Antibody Fv design against the chaperone TorD

The binder covered a surface of loops and flanking helices on TorD, a chaperone protein from Ferrimonas balearica. All structures and binding effects described here came from computation, and none was measured.

Target sequence: MDEQEIREEVALAERRATLYWWFASMLCRELDSDQLNTLCSESGRVLLDALAEEPSLAPGCQKLRRALAGVQVLATPQLELAADYATAFLGDHLGSAPPYASVYVEPGGMMFQHPHQQMVQWLQQWQLAVSFDGNEPADHFAIMLDLMGNLVLKGVDSPEAQSAQSALLAEMLPPMRRWVTQCQRQPGFYAALAELLLAFVSLDQTLIEGEFSLAQ

Starting design: VH: QVQLVQSGAEVKKPGSSVKVSCKASGYTFTDYDIHWVRQAPGQGLEWMGVISAYSGRTYYNQRFKGRVTITADESTSTAYMELSSLRSEDTAVYYCARDWGYGPHFDYWGQGTLVTVSS VL: DIVMTQTPLSLSVTPGQPASISCRSSQSLLYRDGKTYLHWYLQKPGQSPQLLIYKVSNRFSGVPDRFSGSGSGTDFTLKISRVEAEDVGVYYCMQATHYPFTFGQGTKLEIK

In silico complex, binder last:
Amino acid sequence: MDEQEIREEVALAERRATLYWWFASMLCRELDSDQLNTLCSESGRVLLDALAEEPSLAPGCQKLRRALAGVQVLATPQLELAADYATAFLGDHLGSAPPYASVYVEPGGMMFQHPHQQMVQWLQQWQLAVSFDGNEPADHFAIMLDLMGNLVLKGVDSPEAQSAQSALLAEMLPPMRRWVTQCQRQPGFYAALAELLLAFVSLDQTLIEGEFSLAQ
Amino acid sequence: QVQLVQSGAEVKKPGSSVKVSCKASGYTFTDYDIHWVRQAPGQGLEWMGVISAYSGRTYYNQRFKGRVTITADESTSTAYMELSSLRSEDTAVYYCARDWGYGPHFDYWGQGTLVTVSS
Amino acid sequence: DIVMTQTPLSLSVTPGQPASISCRSSQSLLYRDGKTYLHWYLQKPGQSPQLLIYKVSNRFSGVPDRFSGSGSGTDFTLKISRVEAEDVGVYYCMQATHYPFTFGQGTKLEIK
Repeated sequence: MDEQEIREEVALAERRATLYWWFASMLCRELDSDQLNTLCSESGRVLLDALAEEPSLAPGCQKLRRALAGVQVLATPQLELAADYATAFLGDHLGSAPPYASVYVEPGGMMFQHPHQQMVQWLQQWQLAVSFDGNEPADHFAIMLDLMGNLVLKGVDSPEAQSAQSALLAEMLPPMRRWVTQCQRQPGFYAALAELLLAFVSLDQTLIEGEFSLAQ
Repeated sequence: QVQLVQSGAEVKKPGSSVKVSCKASGYTFTDYDIHWVRQAPGQGLEWMGVISAYSGRTYYNQRFKGRVTITADESTSTAYMELSSLRSEDTAVYYCARDWGYGPHFDYWGQGTLVTVSS
Repeated sequence: DIVMTQTPLSLSVTPGQPASISCRSSQSLLYRDGKTYLHWYLQKPGQSPQLLIYKVSNRFSGVPDRFSGSGSGTDFTLKISRVEAEDVGVYYCMQATHYPFTFGQGTKLEIK
């Protein structure tokens, strides 16, 4: 592998990790005013334009822009997004879509089930500190995305971290598909973000699978 | 509208098996879990078990361990409960019930299926 | 298994008067997520059970506001502020915090 190929591999891993961490930051709590301002700025527009160059990501990017535009015409945009976050993820009604893997794979939809236990083990194995409150289940999708970003960077020179990426995606994607479907019952910014996130993670899984196939 | 339609009443002999169906309509079948609850004549409600229509995972009440099997067929939007080695005390109305998940509460119930076990 | 004990087991009420049903669990129903999975159902004569109240105090869609639930830990109450003829049936509490899920014995409500 020549020097240019190594640089391209590292750059790709850094871009992937940055996107996983960006989605984690967007999902872990409602956007504050600084995050909203950044997303509505030139840098946010450039990011969404770049993501939309991928055909599978373009529909989610379009929905996210429309949701932002709709919120920006309201008197208190950040408070509207906070209300959207609460309605989408924190409510006790049928339209609520809590962002925890256990909810979508375990019968009864209780938190702190097998996916949580697996995440606790992975976080210990990779010696990662959880930046969330210790009361949050470790299978919150934002925590899973944060772990994925770390594994992406470590995977540049660790076969174990490369294999761990595939294992984490296998645990994350099935419940995430169900979660995103539930998010669509409450249209808005966070439903659009969830759709874009699923499209990104699904694309990344396809690329990882294609990479392993080509290496043979 | 959400509907759960169960199969008809059955009369069975001790030692045989019964399989009750629960056909769901009016919603996306894989978005919800299906529970089974029974009610013996003149008695209260007894939870039997659950299946996730999405993952196929099941949990059973240990009182029925080895005798109850709950399955789901996504292609027909139908859940099934099979109870084997029937006894006279298994005479009951058997209900299926839909659960959103997220702290299980049964928002819609089937009409019930009477299973009578007599020699 | 969690034992759910309802009192009274039978209740006879004049229309327009209040009714109150108690449900006590053998263990706390508080889950580690800070929520309590205690639900109330009504089974009208000849019908399947129907959901009234979920997670202690949340009325299910279409349930009249004369129904209310309260409680915490091991002690829970369903109240009907003004009983109507259509409220006749058997009321069950159910816990879903612990497997297996368990129901109270039922409280039969009748009109005087």

Residues were numbered sequentially along each chain, not by an antibody scheme. The starting design, the first running best, could not be placed reliably on the target.

The first variant changed heavy-chain W to R at position 100 and G to Y at position 101, two CDR-H3 residues without dependable contacts. Honestly, the prediction looked like a wash. The binder still had no reliable placement, and both edits were dropped.

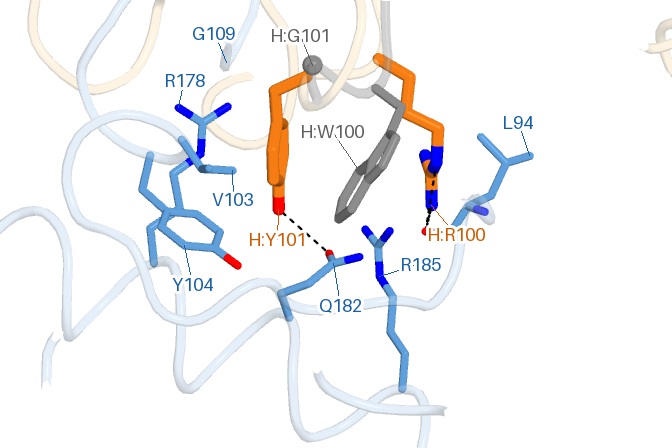
Heavy-chain W to R at position 100 and G to Y at position 101 (old side chains gray, new orange), with target L94, V103, Q182 and R185 in blue. Here and below, any dashes link polar atoms that lie close in one sampled model; the description keeps to bonds found in a majority of the models.

Light-chain D to W at position 33 replaced a CDR-L1 residue whose partners were also unknown. It probably left predicted binding just as poor. The large aromatic side chain did not settle the binder, so the starting design stayed.

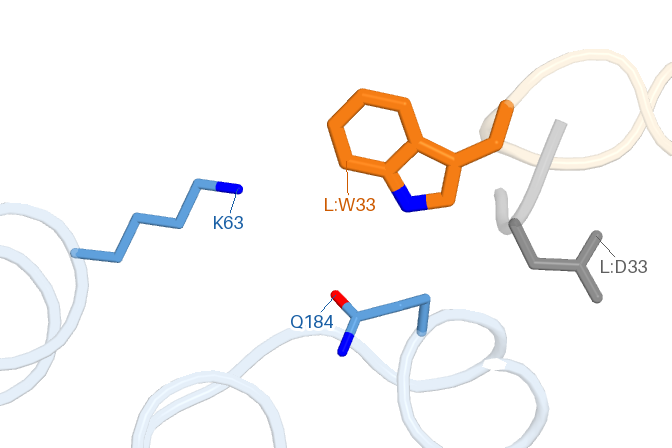
Light-chain D to W at position 33, old and new binders superimposed, with target K63 and Q184.

Heavy-chain W to L at position 100 came next, again with no established contacts beforehand. Once it was made, the binder was predicted to grip more tightly than the running best, and took its place. It now had a defined position, with the leucine against target L94. The smaller hydrophobic side chain may have let this version of the loop seat.

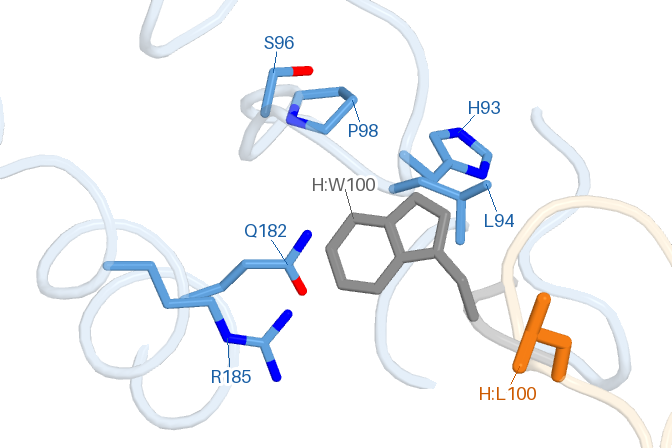
Heavy-chain W to L at position 100, with target H93, L94, Q182 and R185.

One variant combined heavy-chain R to A at position 57 with light-chain R to F at position 32 and T to V at position 97. Heavy-chain R57, in CDR-H2, had formed a salt bridge with target E106 and rested on target P107 and H114. Light-chain R32 had lain against target F112, and light-chain T97 had grazed target M110. The computed call on binding was unfavorable, and the set was discarded. The binder lost its defined position, plausibly for want of the salt bridge, though no edit was isolated.

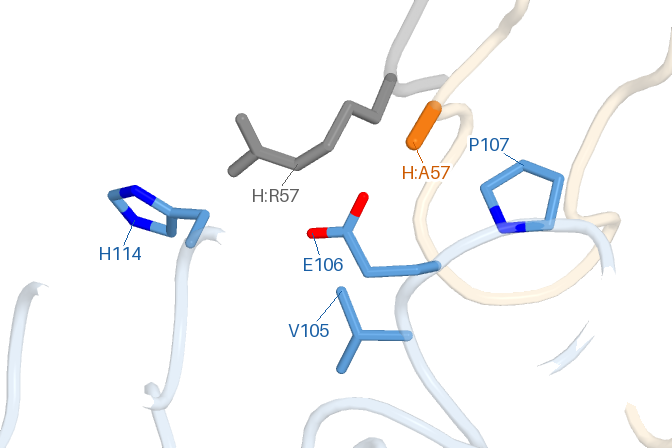
Heavy-chain R to A at position 57, with target E106, P107 and H114.

Heavy-chain L to R at position 100 was paired with G to E at position 101. The leucine had met target L94, and the glycine had brushed target H93 and G108. After these edits, the modelled binder likely bound about as before, so neither was kept. It shifted, leaving the arginine without a steady partner and the glutamate just reaching target G108. Heavy-chain G103 lost its backbone hydrogen bond to target G108, but gains such as a hydrogen bond from heavy-chain Y59 to target Q113 may have compensated.

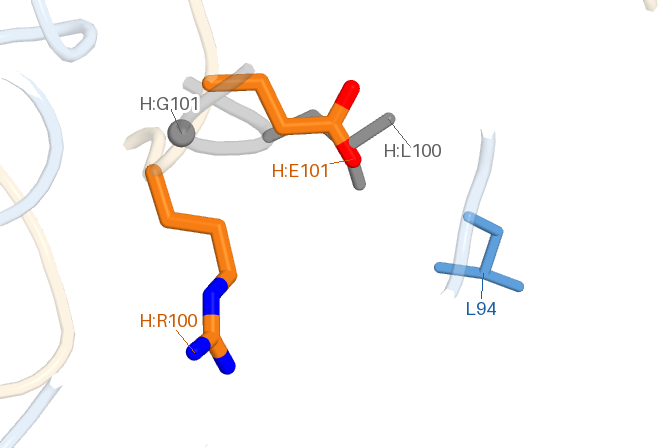
Heavy-chain L to R at position 100 and G to E at position 101, with target L94.

Heavy-chain L to R at position 100 was then combined with light-chain D to Y at position 33. The leucine had leaned on target L94, while the aspartate had skimmed target M111 and F112. This mutant looked like a step backward in the prediction and was dropped. It had no trustworthy placement, so contacts could not show which edit was responsible.

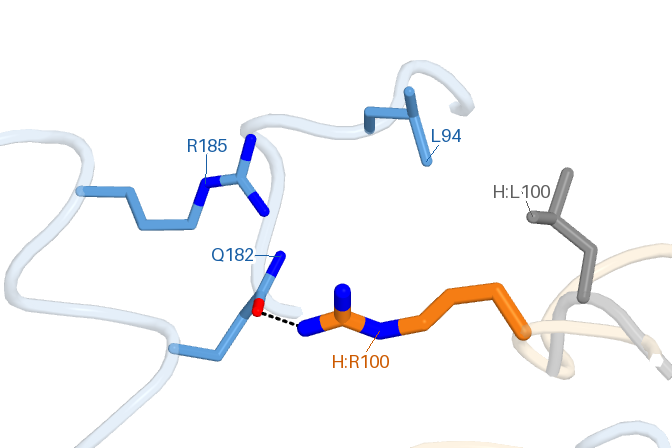
Heavy-chain L to R at position 100, with target L94, Q182 and R185.

Heavy-chain H to Y at position 105 altered a CDR-H3 residue with no lasting target contact. By the prediction, it probably left the binder binding less tightly, and histidine stayed. The placement became uncertain, perhaps because the histidine had helped shape the loop.

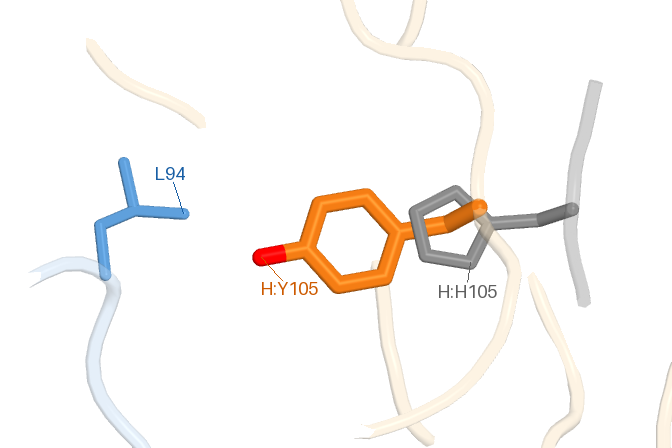
Heavy-chain H to Y at position 105, with target L94.

Heavy-chain G to S at position 103 changed a residue whose backbone was hydrogen-bonded to that of target G108. With serine there, the binder was expected to grip more loosely than the running best, so glycine was retained. No reliable complex formed. The close approach of the backbones may have required glycine's small size or flexibility.

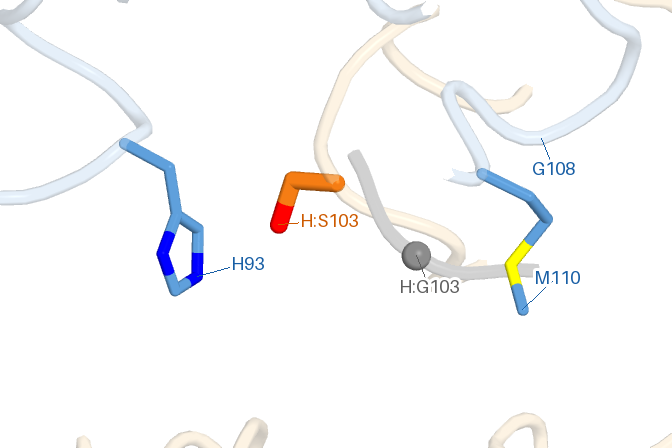
Heavy-chain G to S at position 103, with target H93, G108 and M110.

Three heavy-chain edits followed: V to I at position 50, A to P at position 53 and L to R at position 100. The valine had touched target P107, the alanine nothing consistently, and the leucine target L94. Their effect on binding was computed as favorable, making this the running best. Isoleucine kept the contact with target P107, and proline had no steady partner. Arginine lay against target L94, though near the like charge of target R185. Light-chain K55 gained a salt bridge to target D92, while some heavy-chain packing was lost. A fuller, stiffer CDR-H2 might have helped, but the credit belonged to the set.

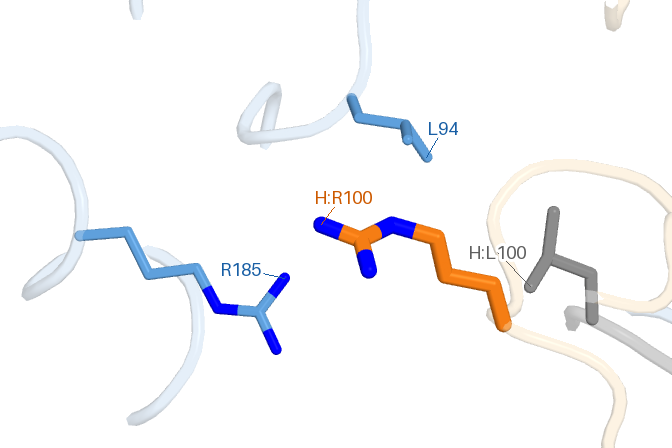
Heavy-chain L to R at position 100, with target L94 and R185.

Heavy-chain R to E at position 100 reversed the charge beside target L94 and R185. After this edit, the modelled binder likely bound far more loosely, and it was rejected. No dependable placement remained, although simple attraction to target R185 would have favored glutamate. A short acidic side chain may have been a poor neighbor for hydrophobic target L94.

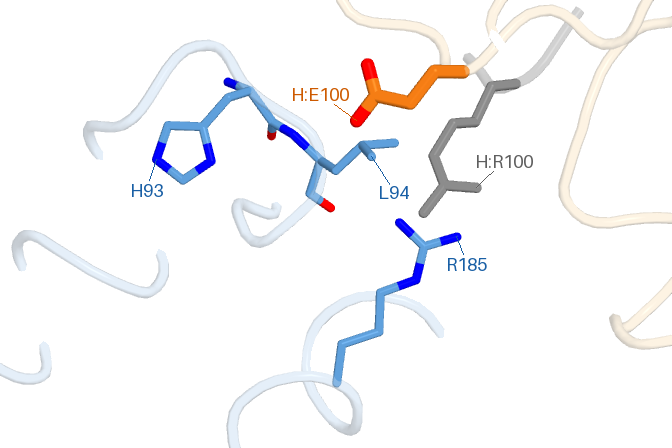
Heavy-chain R to E at position 100, with target H93, L94 and R185.

Another variant made heavy-chain T to K at position 58 and R to L at position 100. The threonine had grazed target P107, and the arginine had sat on target L94 near target R185. The mutant looked like an improvement in predicted binding and became the running best. Lysine only brushed target P107, as leucine did target H93 and L94. Heavy-chain S55 and Y59 gained packing against target V105 and E106 respectively, while light-chain K55 lost its salt bridge. Relief of charge repulsion was a possible reason, though the edits were not separated.

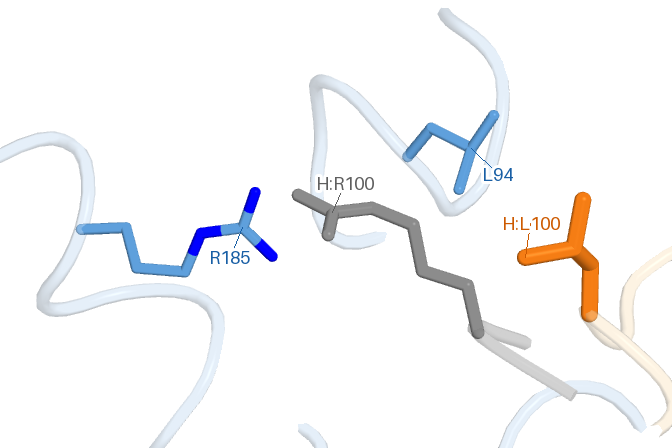
Heavy-chain R to L at position 100, with target L94 and R185.

The heavy chain next received T to D at position 30, L to W at position 100 and Y to R at position 102. The threonine had lightly touched target R178, and the leucine target H93 and L94. The tyrosine had packed against target H93 and V103 and shared a backbone hydrogen bond with target G108. The edits probably tightened predicted binding, and all were carried forward. Tryptophan covered target H93 and L94, while aspartate only grazed target R178. Arginine retained target V103 and hydrogen-bonded to target Q182 and the backbone of target S96. Light-chain K55 regained its bridge to target D92. Tryptophan had also been in the starting design, so its value apparently depended on the residues around it.

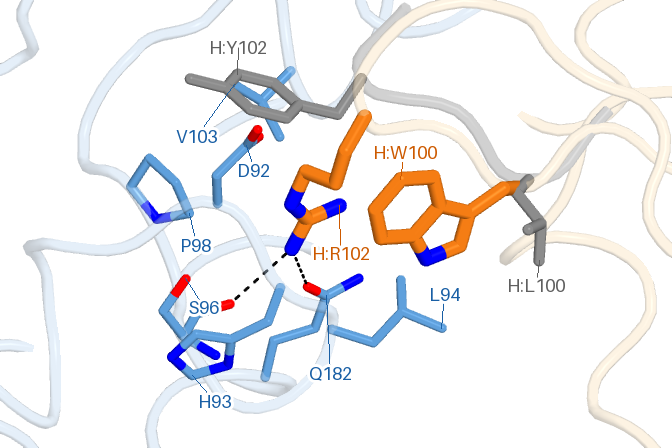
Heavy-chain Y to R at position 102 and L to W at position 100, with target H93, L94, S96, V103 and Q182.

Heavy-chain R to Y at position 57 replaced the arginine that paired with target E106 and lay on target P107 and H114. Once it was made, the predicted grip was far looser than that of the running best, which stood. The binder could no longer be placed with confidence. As with the earlier alanine, losing the positive charge facing target E106 was a plausible cause.

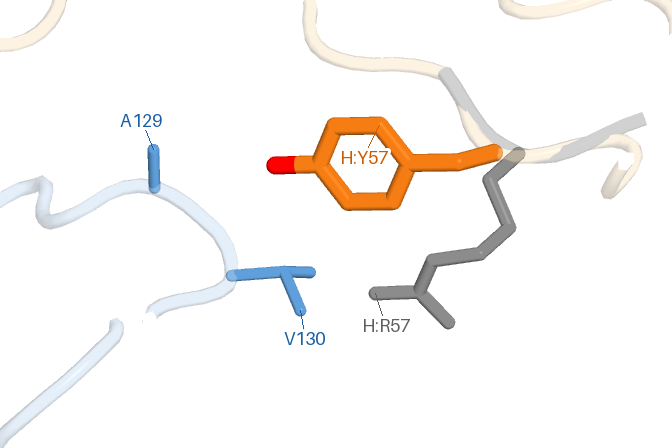
Heavy-chain R to Y at position 57, old and new binders superimposed, with target A129 and V130.

Heavy-chain Y to F at position 27 came with W to Y at position 100. The old tyrosine had no regular target partner, and the tryptophan had covered target H93 and L94. The computed call on binding was neutral, and neither edit was adopted. Phenylalanine likewise made no steady contact. The new tyrosine kept target L94 and hydrogen-bonded to target Q182 and R185, while light-chain K35 lost its salt bridge to target D92. Gains and losses may have cancelled.

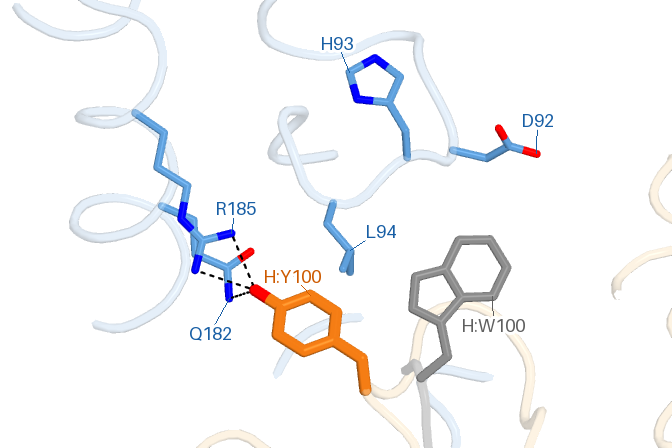
Heavy-chain W to Y at position 100, with target H93, L94, Q182 and R185.

Heavy-chain D to F at position 33 and I to F at position 50 were joined by light-chain T to E at position 97. The aspartate had hydrogen-bonded to the backbone of target G108, the isoleucine had met target P107, and the threonine had skimmed target M110. Afterward, the modelled binder likely bound much more loosely, and the edits were discarded. It had no reliable placement. Two bulky rings may have crowded the target loop, but no single edit could be blamed.

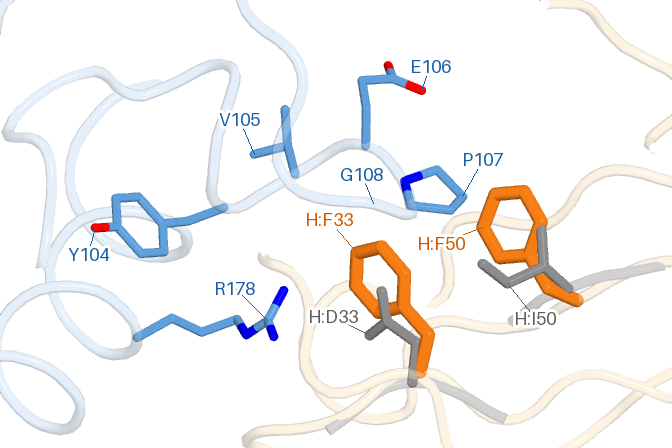
Heavy-chain D to F at position 33 and I to F at position 50, old and new binders superimposed, with target E106, P107 and G108.

The overall best design carried heavy-chain D30, I50, P53, K58 and R102, with heavy-chain W100 restored and the light chain unchanged. It was predicted to bind far better than the start, through an interface modelled with moderate confidence.

Final design: VH: QVQLVQSGAEVKKPGSSVKVSCKASGYTFDDYDIHWVRQAPGQGLEWMGIISPYSGRKYYNQRFKGRVTITADESTSTAYMELSSLRSEDTAVYYCARDWGRGPHFDYWGQGTLVTVSS VL: DIVMTQTPLSLSVTPGQPASISCRSSQSLLYRDGKTYLHWYLQKPGQSPQLLIYKVSNRFSGVPDRFSGSGSGTDFTLKISRVEAEDVGVYYCMQATHYPFTFGQGTKLEIK

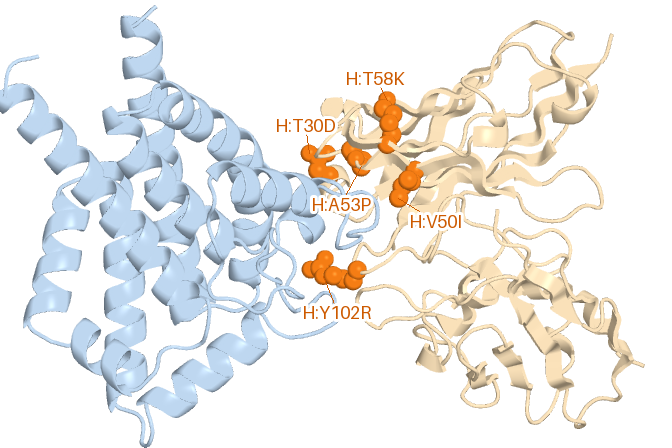
The final complex, with the target pale blue, the binder pale orange and side chains that differ from the start as orange spheres.

The predictions favored a binder fitted closely around target E106, P107 and G108. That meant a positive heavy-chain R57 and a hydrogen-bonding heavy-chain Y59 facing the glutamate, an aliphatic side chain at heavy-chain position 50 against the proline, and heavy-chain D33 and G103 bonding to the glycine backbone. In the final setting, heavy-chain position 100 suited tryptophan or tyrosine against target L94, and heavy-chain position 102 suited a long hydrogen-bond donor such as arginine. Heavy-chain D31 and Y54 held target R178. Light-chain Y31, R32 and Y37 covered target M110 through F112, and light-chain K35 and K55 supplied positive charge for target D92. In the heavy chain, the predictions argued against losing R57, or placing glutamate at position 100, serine at 103 or tyrosine at 105, and less certainly against bulky rings at 33 and 50.